The antibody Fv considered here covers a patch of short strands and loops on bacterial large ribosomal subunit protein bL27. A loop of leucine, proline and glycines lies beside exposed phenylalanine and isoleucine side chains, making a largely nonpolar surface with acidic residues at its margins. All structures and binding outcomes described here are computed, not measured.

Target sequence: MAHKKAGGSGHNGRDSNPKYRGVKVADGQEVLPGGVIIRQCGTHFHPGEGTDIGRDYTIFAITQGVVKFQRVGKTGKRVVVLPKAN

Starting design: VH: QVQLVESGGGVVRPGRSLRLSCAASGFTLSGGLMNWVRQAPGKGLEWVAYIILIRSETYYRDSVKGRFTISRDDSKNTLYLQMNSLRTEDTAVYYCARSLPIYYGGLSGYIAMDVWGLGTTVTVSS VL: DIVMTQSPLSLSVTPGEPASISCRSSQSLLFFYGLQLLDWYLQKPGHSPQLLIYLASNRASGVPDRFSGSGSGTEYTLKISRVEAEDVGVYYCMQARQPPFTFGQGTKLEIK

Predicted structure:
């Protein structure tokens, strides 16, 4: 009961980013193992090195590091977690 | 009530294998991060490995990598540590432990170990 | 690997008196948002470890307010404002900054 869901799938009309449920971590931000990077309604972003994707399309970090969002080809998007440079 | 109970410890000779169990109750091993930590007799704590449960992503300390494997059986709500090619330096009490979920601003993740099992003893000796 | 060094390694305290345990890391434990990835555990005699403090200063559920944590970067302190008999055991700091996660050597607290 402490948690209430507002909005979600089924939003009609346009808004800025309802289908992704949101990008939770900025490019260049550090993450912890198991931390959520992206919640999405489909595979708009693909998992890359240092990440994995769950059954609900949530992309999460599998290790500690720095998030980098990458373009793959013209329309592809992927997220990786890279070791932090010293 | 949240509880972890390890079992499967014993006395084995070097080079043999042993499988530890970690039975969870009061929560489901479906999400989160679980750890194995060990403590040699009269010594301090040593972190061994973790598993991120949603996709069974694992990370092992170098001294056990390739010899130890974490697995799970969801029907039994149980985590396993398969320990192969055991060495005398693997002698310890083994604990499983659940990491605490945290949120801070946009950051989420797992930190610390807020629930610990009772421990099971592994002795590797000739 | 990040090396964690505790001091003192042994501490004998009169009941009701304060105690202080320090923990030094070989690298900064600072993380994004100013978080300090340092945890404190207590292992009472014959028991499993229990979490006392996470993220340097947050008390875990059920931990009395006489326990407090502080520190920044590479130096951290656990304080017990008034030691009680139930506080006997071995105290460990642990860095969670990067795997492999590592503990200090432990500080054994005893009652005089």
């Amino acid at each position: 009961m402490a948690h209430k869901k507002a909005g979600g799938s089924g939003h009609n009309g346009r808004d800025s980013n309802p289908k992704y449920r949101g990008v939770k971590v900025a490019d260049g931000q550090e993450v912890l193992p198991g931390g959520v990077i992206i919640r999405q309604c489909g595979t708009h972003f693909h998992p890359g090195e240092g990440t994995d994707i769950g059954r609900d399309y949530t992309i999460f970090a599998i290790t500690q590091g720095v998030v980098k969002f990458q373009r793959v080809g013209k329309t592809g998007k992927r997220v990786v977690v890279l070791p932090k440079a010293n | 009530q949240v509880q972890l109970v390890e079992s499967g410890g014993g006395v084995v000779r070097p080079g043999r294998s042993l499988r530890l169990s970690c039975a969870a109750s009061g929560f489901t091993l479906s999400g989160g991060l679980m750890n194995w930590v060990r403590q040699a007799p009269g010594k301090g704590l040593e972190w061994v490995a973790y598993i991120i449960l949603i996709r069974s992503e694992t990370y092992y300390r170098d001294s056990v990598k390739g010899r130890f494997t974490i697995s799970r059986d969801d029907s039994k709500n149980t985590l396993y540590l398969q320990m192969n090619s055991l060495r005398t330096e693997d002698t310890a009490v083994y604990y499983c432990a659940r990491s605490l979920p945290i949120y801070y601003g946009g950051l989420s993740g797992y930190i610390a170990m807020d629930v610990w099992g009772l421990g099971t003893t592994v002795t590797v000796s000739s | 690997d990040i090396v964690m060094t505790q001091s003192p390694l042994s501490l004998s305290v009169t009941p009701g008196e304060p105690a202080s345990i320090s923990c030094r890391s070989s690298q900064s434990l600072l993380f994004f948002y100013g978080l300090q990835l340092l945890d404190w555990y207590l292992q009472k005699p014959g028991h499993s470890p229990q979490l006392l403090i996470y993220l340097a200063s947050n008390r875990a559920s059920g931990v009395p307010d006489r326990f407090s944590g502080s520190g920044s970067g590479t130096e951290y302190t656990l304080k017990i404002s008034r030691v009680e008999a139930e506080d006997v055991g071995v105290y460990y700091c642990m860095q969670a900054r990067q795997p492999p996660f590592t503990f200090g050597q432990g500080t054994k607290l005893e009652i005089k």

Numbering runs sequentially along each chain. Antibody residues are marked heavy or light, and all others belong to the target. Each design is built on and compared with the best so far, called the working design.

The first design combines heavy Tyr50Pro/light Phe32Met. Heavy Tyr50, in CDR-H2, rests against Pro33 and hydrogen-bonds to the Ile62 backbone, while light Phe32, in CDR-L1, lies against Gln29 and Glu30. Predicted binding is weaker. No reliable pose emerges, and the effects of the two substitutions cannot be separated.

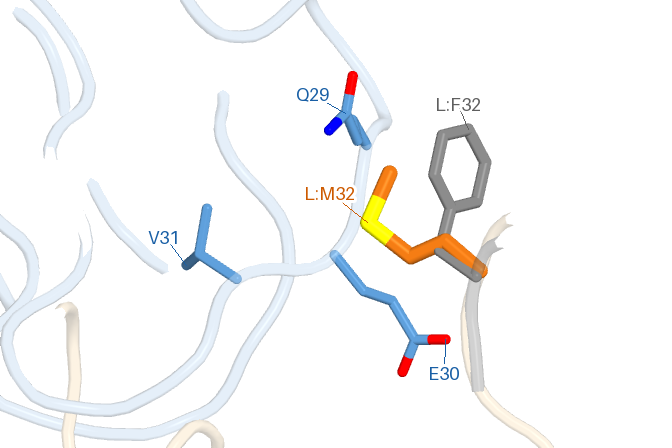
Light Phe32Met is overlaid on the starting pose near Gln29, Glu30 and Val31, with the old side chain gray, the new one orange and target residues blue. Only one of the repeated predictions is pictured each time, with dashes for its possible hydrogen bonds; the text follows the consensus of the predictions, so the two can differ.

Heavy Tyr50Ile changes only the tyrosine that meets Pro33 and Ile62. The design ranks far lower, and its placement is uncertain. Isoleucine has neither a flat ring to lay against proline nor a hydroxyl to reach the backbone, and either loss could matter.

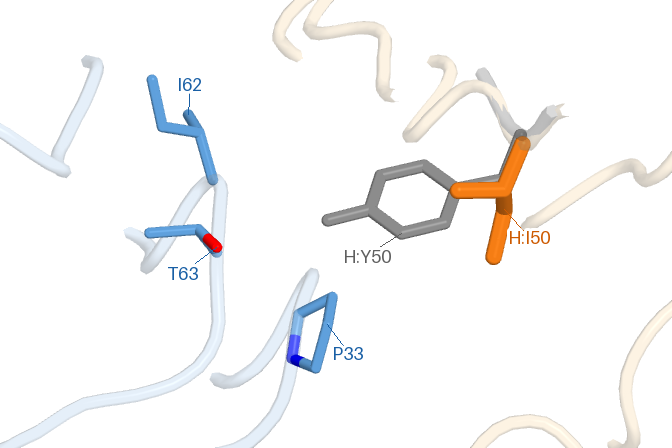
Heavy Tyr50Ile is overlaid on the starting pose beside Pro33, Ile62 and Thr63.

Heavy Ile54Phe/Ser108Arg replaces a CDR-H2 isoleucine touching Phe60 and a CDR-H3 serine hydrogen-bonded to the Val36 backbone. The modelled interaction gets much weaker. Both new side chains are larger, so crowding is plausible, but there is no dependable structure to confirm it.

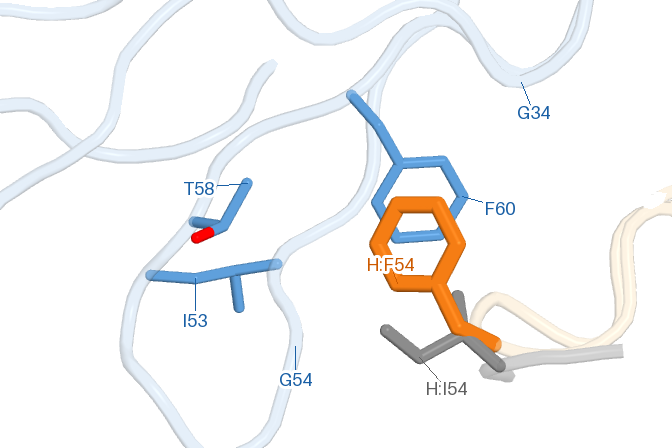
Heavy Ile54Phe is overlaid on the starting pose among Gly34, Ile53, Gly54, Thr58 and Phe60.

Heavy Ser108Pro/light Phe31His alters the same serine, together with a CDR-L1 ring that lies across Glu30, Val31 and Leu32. This design is predicted to bind far more weakly. Its contacts are unresolved, although proline cannot supply the serine's hydroxyl and histidine offers a more polar face.

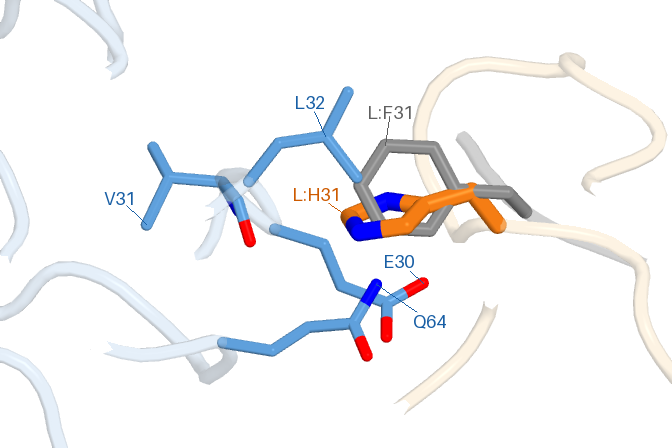
Light Phe31His is overlaid on the starting pose near Glu30, Val31, Leu32 and Gln64.

In heavy Leu107Ile/light Phe31Asp, both original residues face the stretch from Glu30 to Leu32, which the CDR-H3 leucine only grazes. The design ranks far lower and yields no trustworthy pose. A carboxylate near Glu30 could add repulsion while giving up nonpolar contact, though the heavy-chain substitution may also contribute.

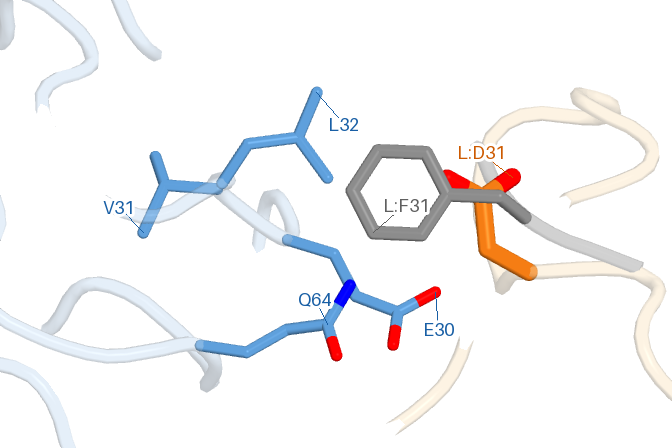
Light Phe31Asp is overlaid on the starting pose near Glu30, Val31, Leu32 and Gln64.

Heavy Tyr50Leu returns to the contact with Pro33 and the Ile62 backbone. Predicted binding is much weaker, and the geometry is again uncertain. That leucine fares like isoleucine suggests that hydrophobicity alone is insufficient here.

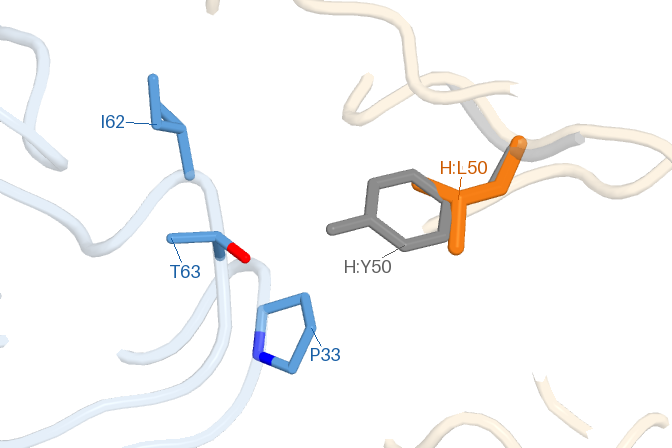
Heavy Tyr50Leu is overlaid on the starting pose beside Pro33, Ile62 and Thr63.

Heavy Glu57Pro, still made on the starting sequence, replaces a CDR-H2 glutamate lying against Ile62 and the similarly charged Asp52. It is predicted to bind more tightly and becomes the working design. The proline touches Phe60 and Ile62, while heavy Arg55 gives up its contact with Phe60. The likely benefit is relief of charge repulsion, with a compact nonpolar ring now facing nonpolar neighbors.

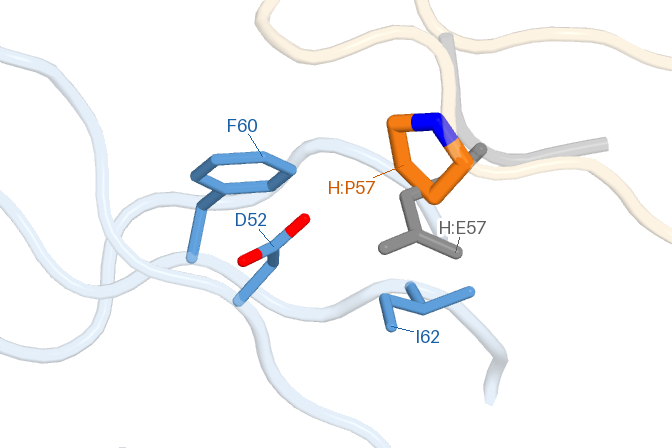
Heavy Glu57Pro is shown with Asp52, Phe60 and Ile62.

Heavy Ile52Phe changes a CDR-H2 residue seated among Pro33, Phe60 and Ile62. The design ranks lower. The ring keeps Pro33 and Ile62 and reaches Gly34, but loses Phe60, suggesting that the smaller, branched isoleucine fits this space more closely.

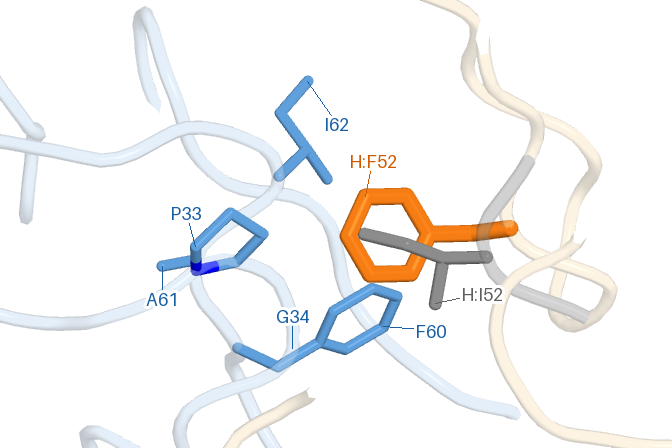
Heavy Ile52Phe is shown among Pro33, Gly34, Phe60, Ala61 and Ile62.

Heavy Tyr50Phe/light Phe31Met alters the tyrosine at Pro33 and Ile62 and the ring spanning Glu30 to Leu32. The modelled interaction becomes far weaker. Methionine touches the same residues as its predecessor, and heavy Phe50 still meets Pro33, but the hydrogen bond to Ile62 is gone. This points to the hydroxyl, although a cost from the more flexible methionine cannot be excluded.

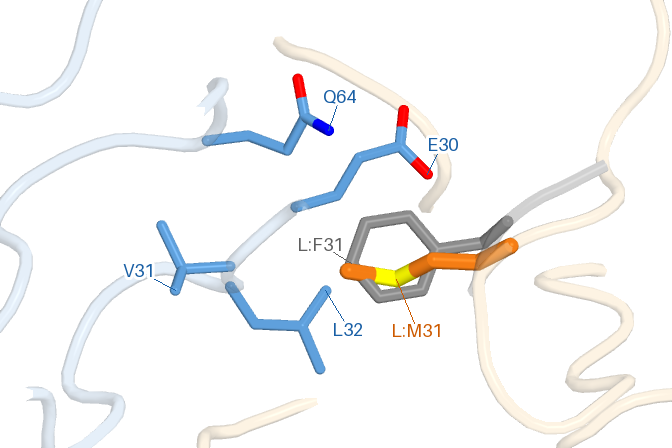
Light Phe31Met is shown with Glu30, Val31, Leu32 and Gln64.

Heavy Tyr59Phe takes the hydroxyl from another CDR-H2 tyrosine, one resting on Thr63. Predicted binding is about the same, and the working design keeps tyrosine. Phenylalanine preserves the contact, which therefore seems to depend on the ring.

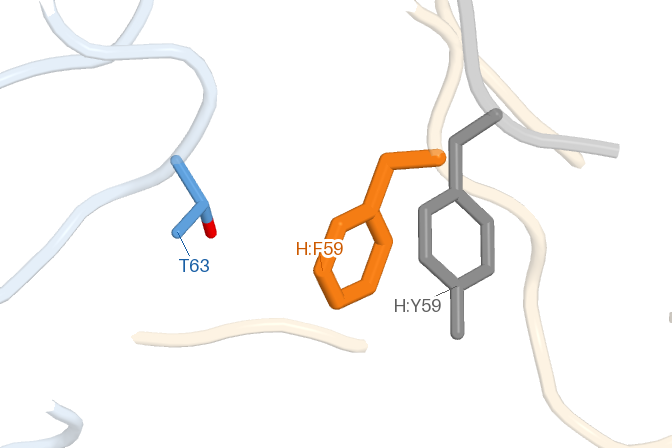
Heavy Tyr59Phe is shown beside Thr63.

Heavy Pro57Phe/Ile111Met replaces the proline next to Phe60 and Ile62 and a CDR-H3 isoleucine touching Leu32. The design ranks far lower. It has no well-defined pose, so contacts cannot explain the result; the phenyl ring may be too bulky, or methionine may fit Leu32 less well.

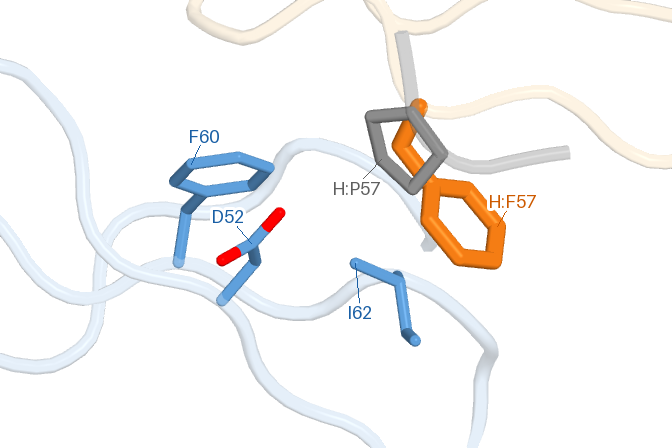
Heavy Pro57Phe is shown with Asp52, Phe60 and Ile62.

Light Phe32Ser replaces a ring that, in the working design, leans on Gln29. Predicted binding is stronger, and the substitution is carried forward. Serine hydrogen-bonds with Glu30 through backbone and side-chain atoms. This polar margin appears to suit a small hydrogen-bond donor better than a nonpolar group.

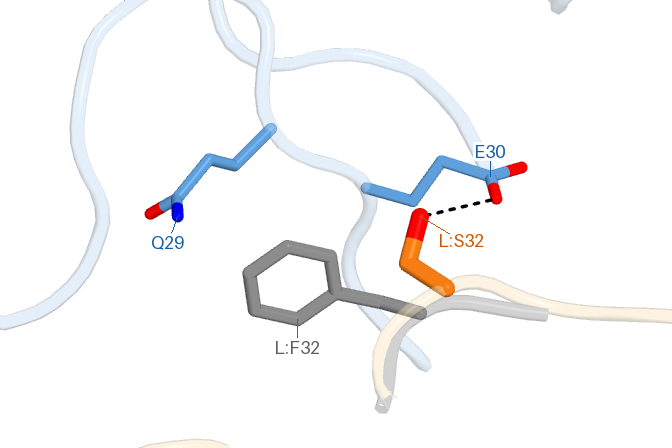
Light Phe32Ser is shown with Gln29 and Glu30.

Light Pro99Tyr/Phe101Ser changes CDR-L3, where the proline brushes Thr63 and Gln64 and the phenylalanine just reaches Gln64. The pair ranks higher and joins the working design. Light Tyr99 lies against Pro33 and Gln64, whereas light Ser101 makes no lasting target contact. Elsewhere, light Tyr33 gains a hydrogen bond to the Glu30 backbone, and light Arg97 loses its backbone hydrogen bond to Gln64. Fuller coverage of Pro33 or a shift in the light-chain loops could explain the gain, but neither substitution can be credited alone.

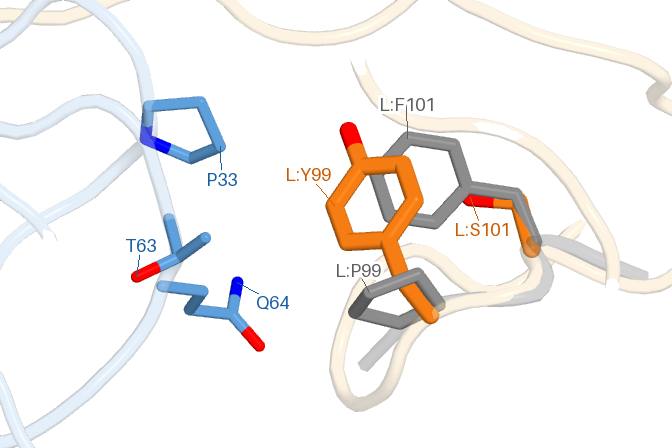
Light Pro99Tyr/Phe101Ser is shown with Pro33, Thr63 and Gln64.

Light Tyr33Asn exchanges the CDR-L1 tyrosine bonded to the Glu30 backbone for another polar residue. The modelled interaction gets weaker. Asparagine makes no consistent contact, probably because it is too short, and a new contact between heavy Leu107 and Val31 appears not to compensate.

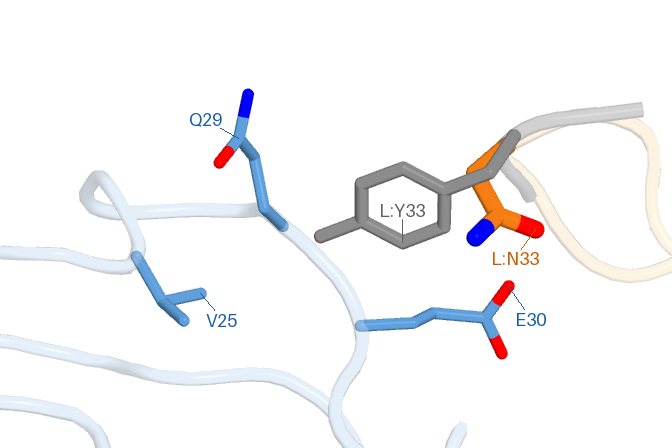
Light Tyr33Asn is shown with Val25, Gln29 and Glu30.

Heavy Tyr110Ser replaces a CDR-H3 ring lying over Gly34. The design is predicted to bind much more weakly. Serine only skims Leu32 and Pro33, heavy Ile102 loses contact with Leu32, and light Tyr33 loses its bond to Glu30. Glycine leaves the backbone open to a broad ring, and the wider losses suggest that this ring also steadies the surrounding interface.

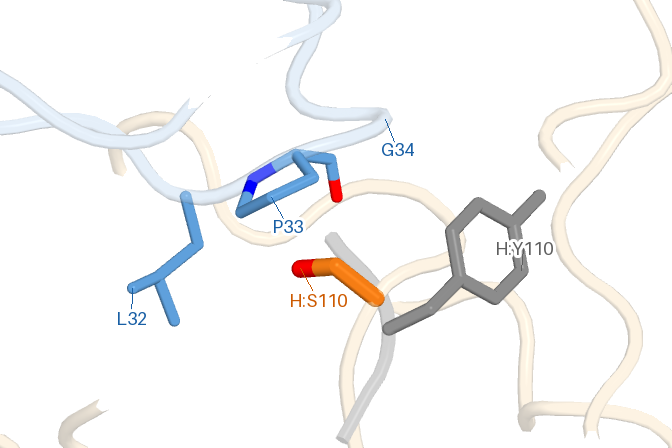
Heavy Tyr110Ser is shown with Leu32, Pro33 and Gly34.

The best design overall carries heavy Glu57Pro and light Phe32Ser/Pro99Tyr/Phe101Ser. It ranks far higher than the start, and its interface is confidently predicted.

Final design: VH: QVQLVESGGGVVRPGRSLRLSCAASGFTLSGGLMNWVRQAPGKGLEWVAYIILIRSPTYYRDSVKGRFTISRDDSKNTLYLQMNSLRTEDTAVYYCARSLPIYYGGLSGYIAMDVWGLGTTVTVSS VL: DIVMTQSPLSLSVTPGEPASISCRSSQSLLFSYGLQLLDWYLQKPGHSPQLLIYLASNRASGVPDRFSGSGSGTEYTLKISRVEAEDVGVYYCMQARQYPSTFGQGTKLEIK

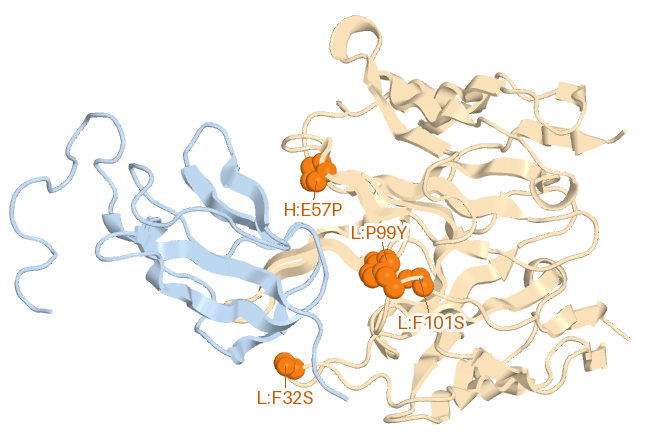
The final complex is shown with the target pale blue, the antibody pale orange and the side chains that differ from the start as orange spheres.

The predictions favor a closely fitted nonpolar cover for Leu32, Pro33, Gly34, Phe60 and Ile62. Single substitutions support tyrosine at heavy 50, with its ring on Pro33 and its hydroxyl at the Ile62 backbone, along with branched isoleucine at heavy 52 and a broad ring at heavy 110. Heavy 59 accepts tyrosine or phenylalanine. Support for heavy Ile54, heavy Ser108, light Phe31 and light Tyr99 is less direct, since each was varied only in combination.

At the acidic margins, the predictions favor compact, uncharged proline at heavy 57 and hydrogen-bond partners for Glu30, short at light 32 and long at light 33. Heavy Arg55 and light Arg97 form modelled salt bridges with Asp52 and Glu30, respectively, although neither was varied. The changes to avoid are negative charge beside Asp52 and probably Glu30, extra bulk in CDR-H2 near Phe60, and shorter replacements for the tyrosines that reach the target's backbone.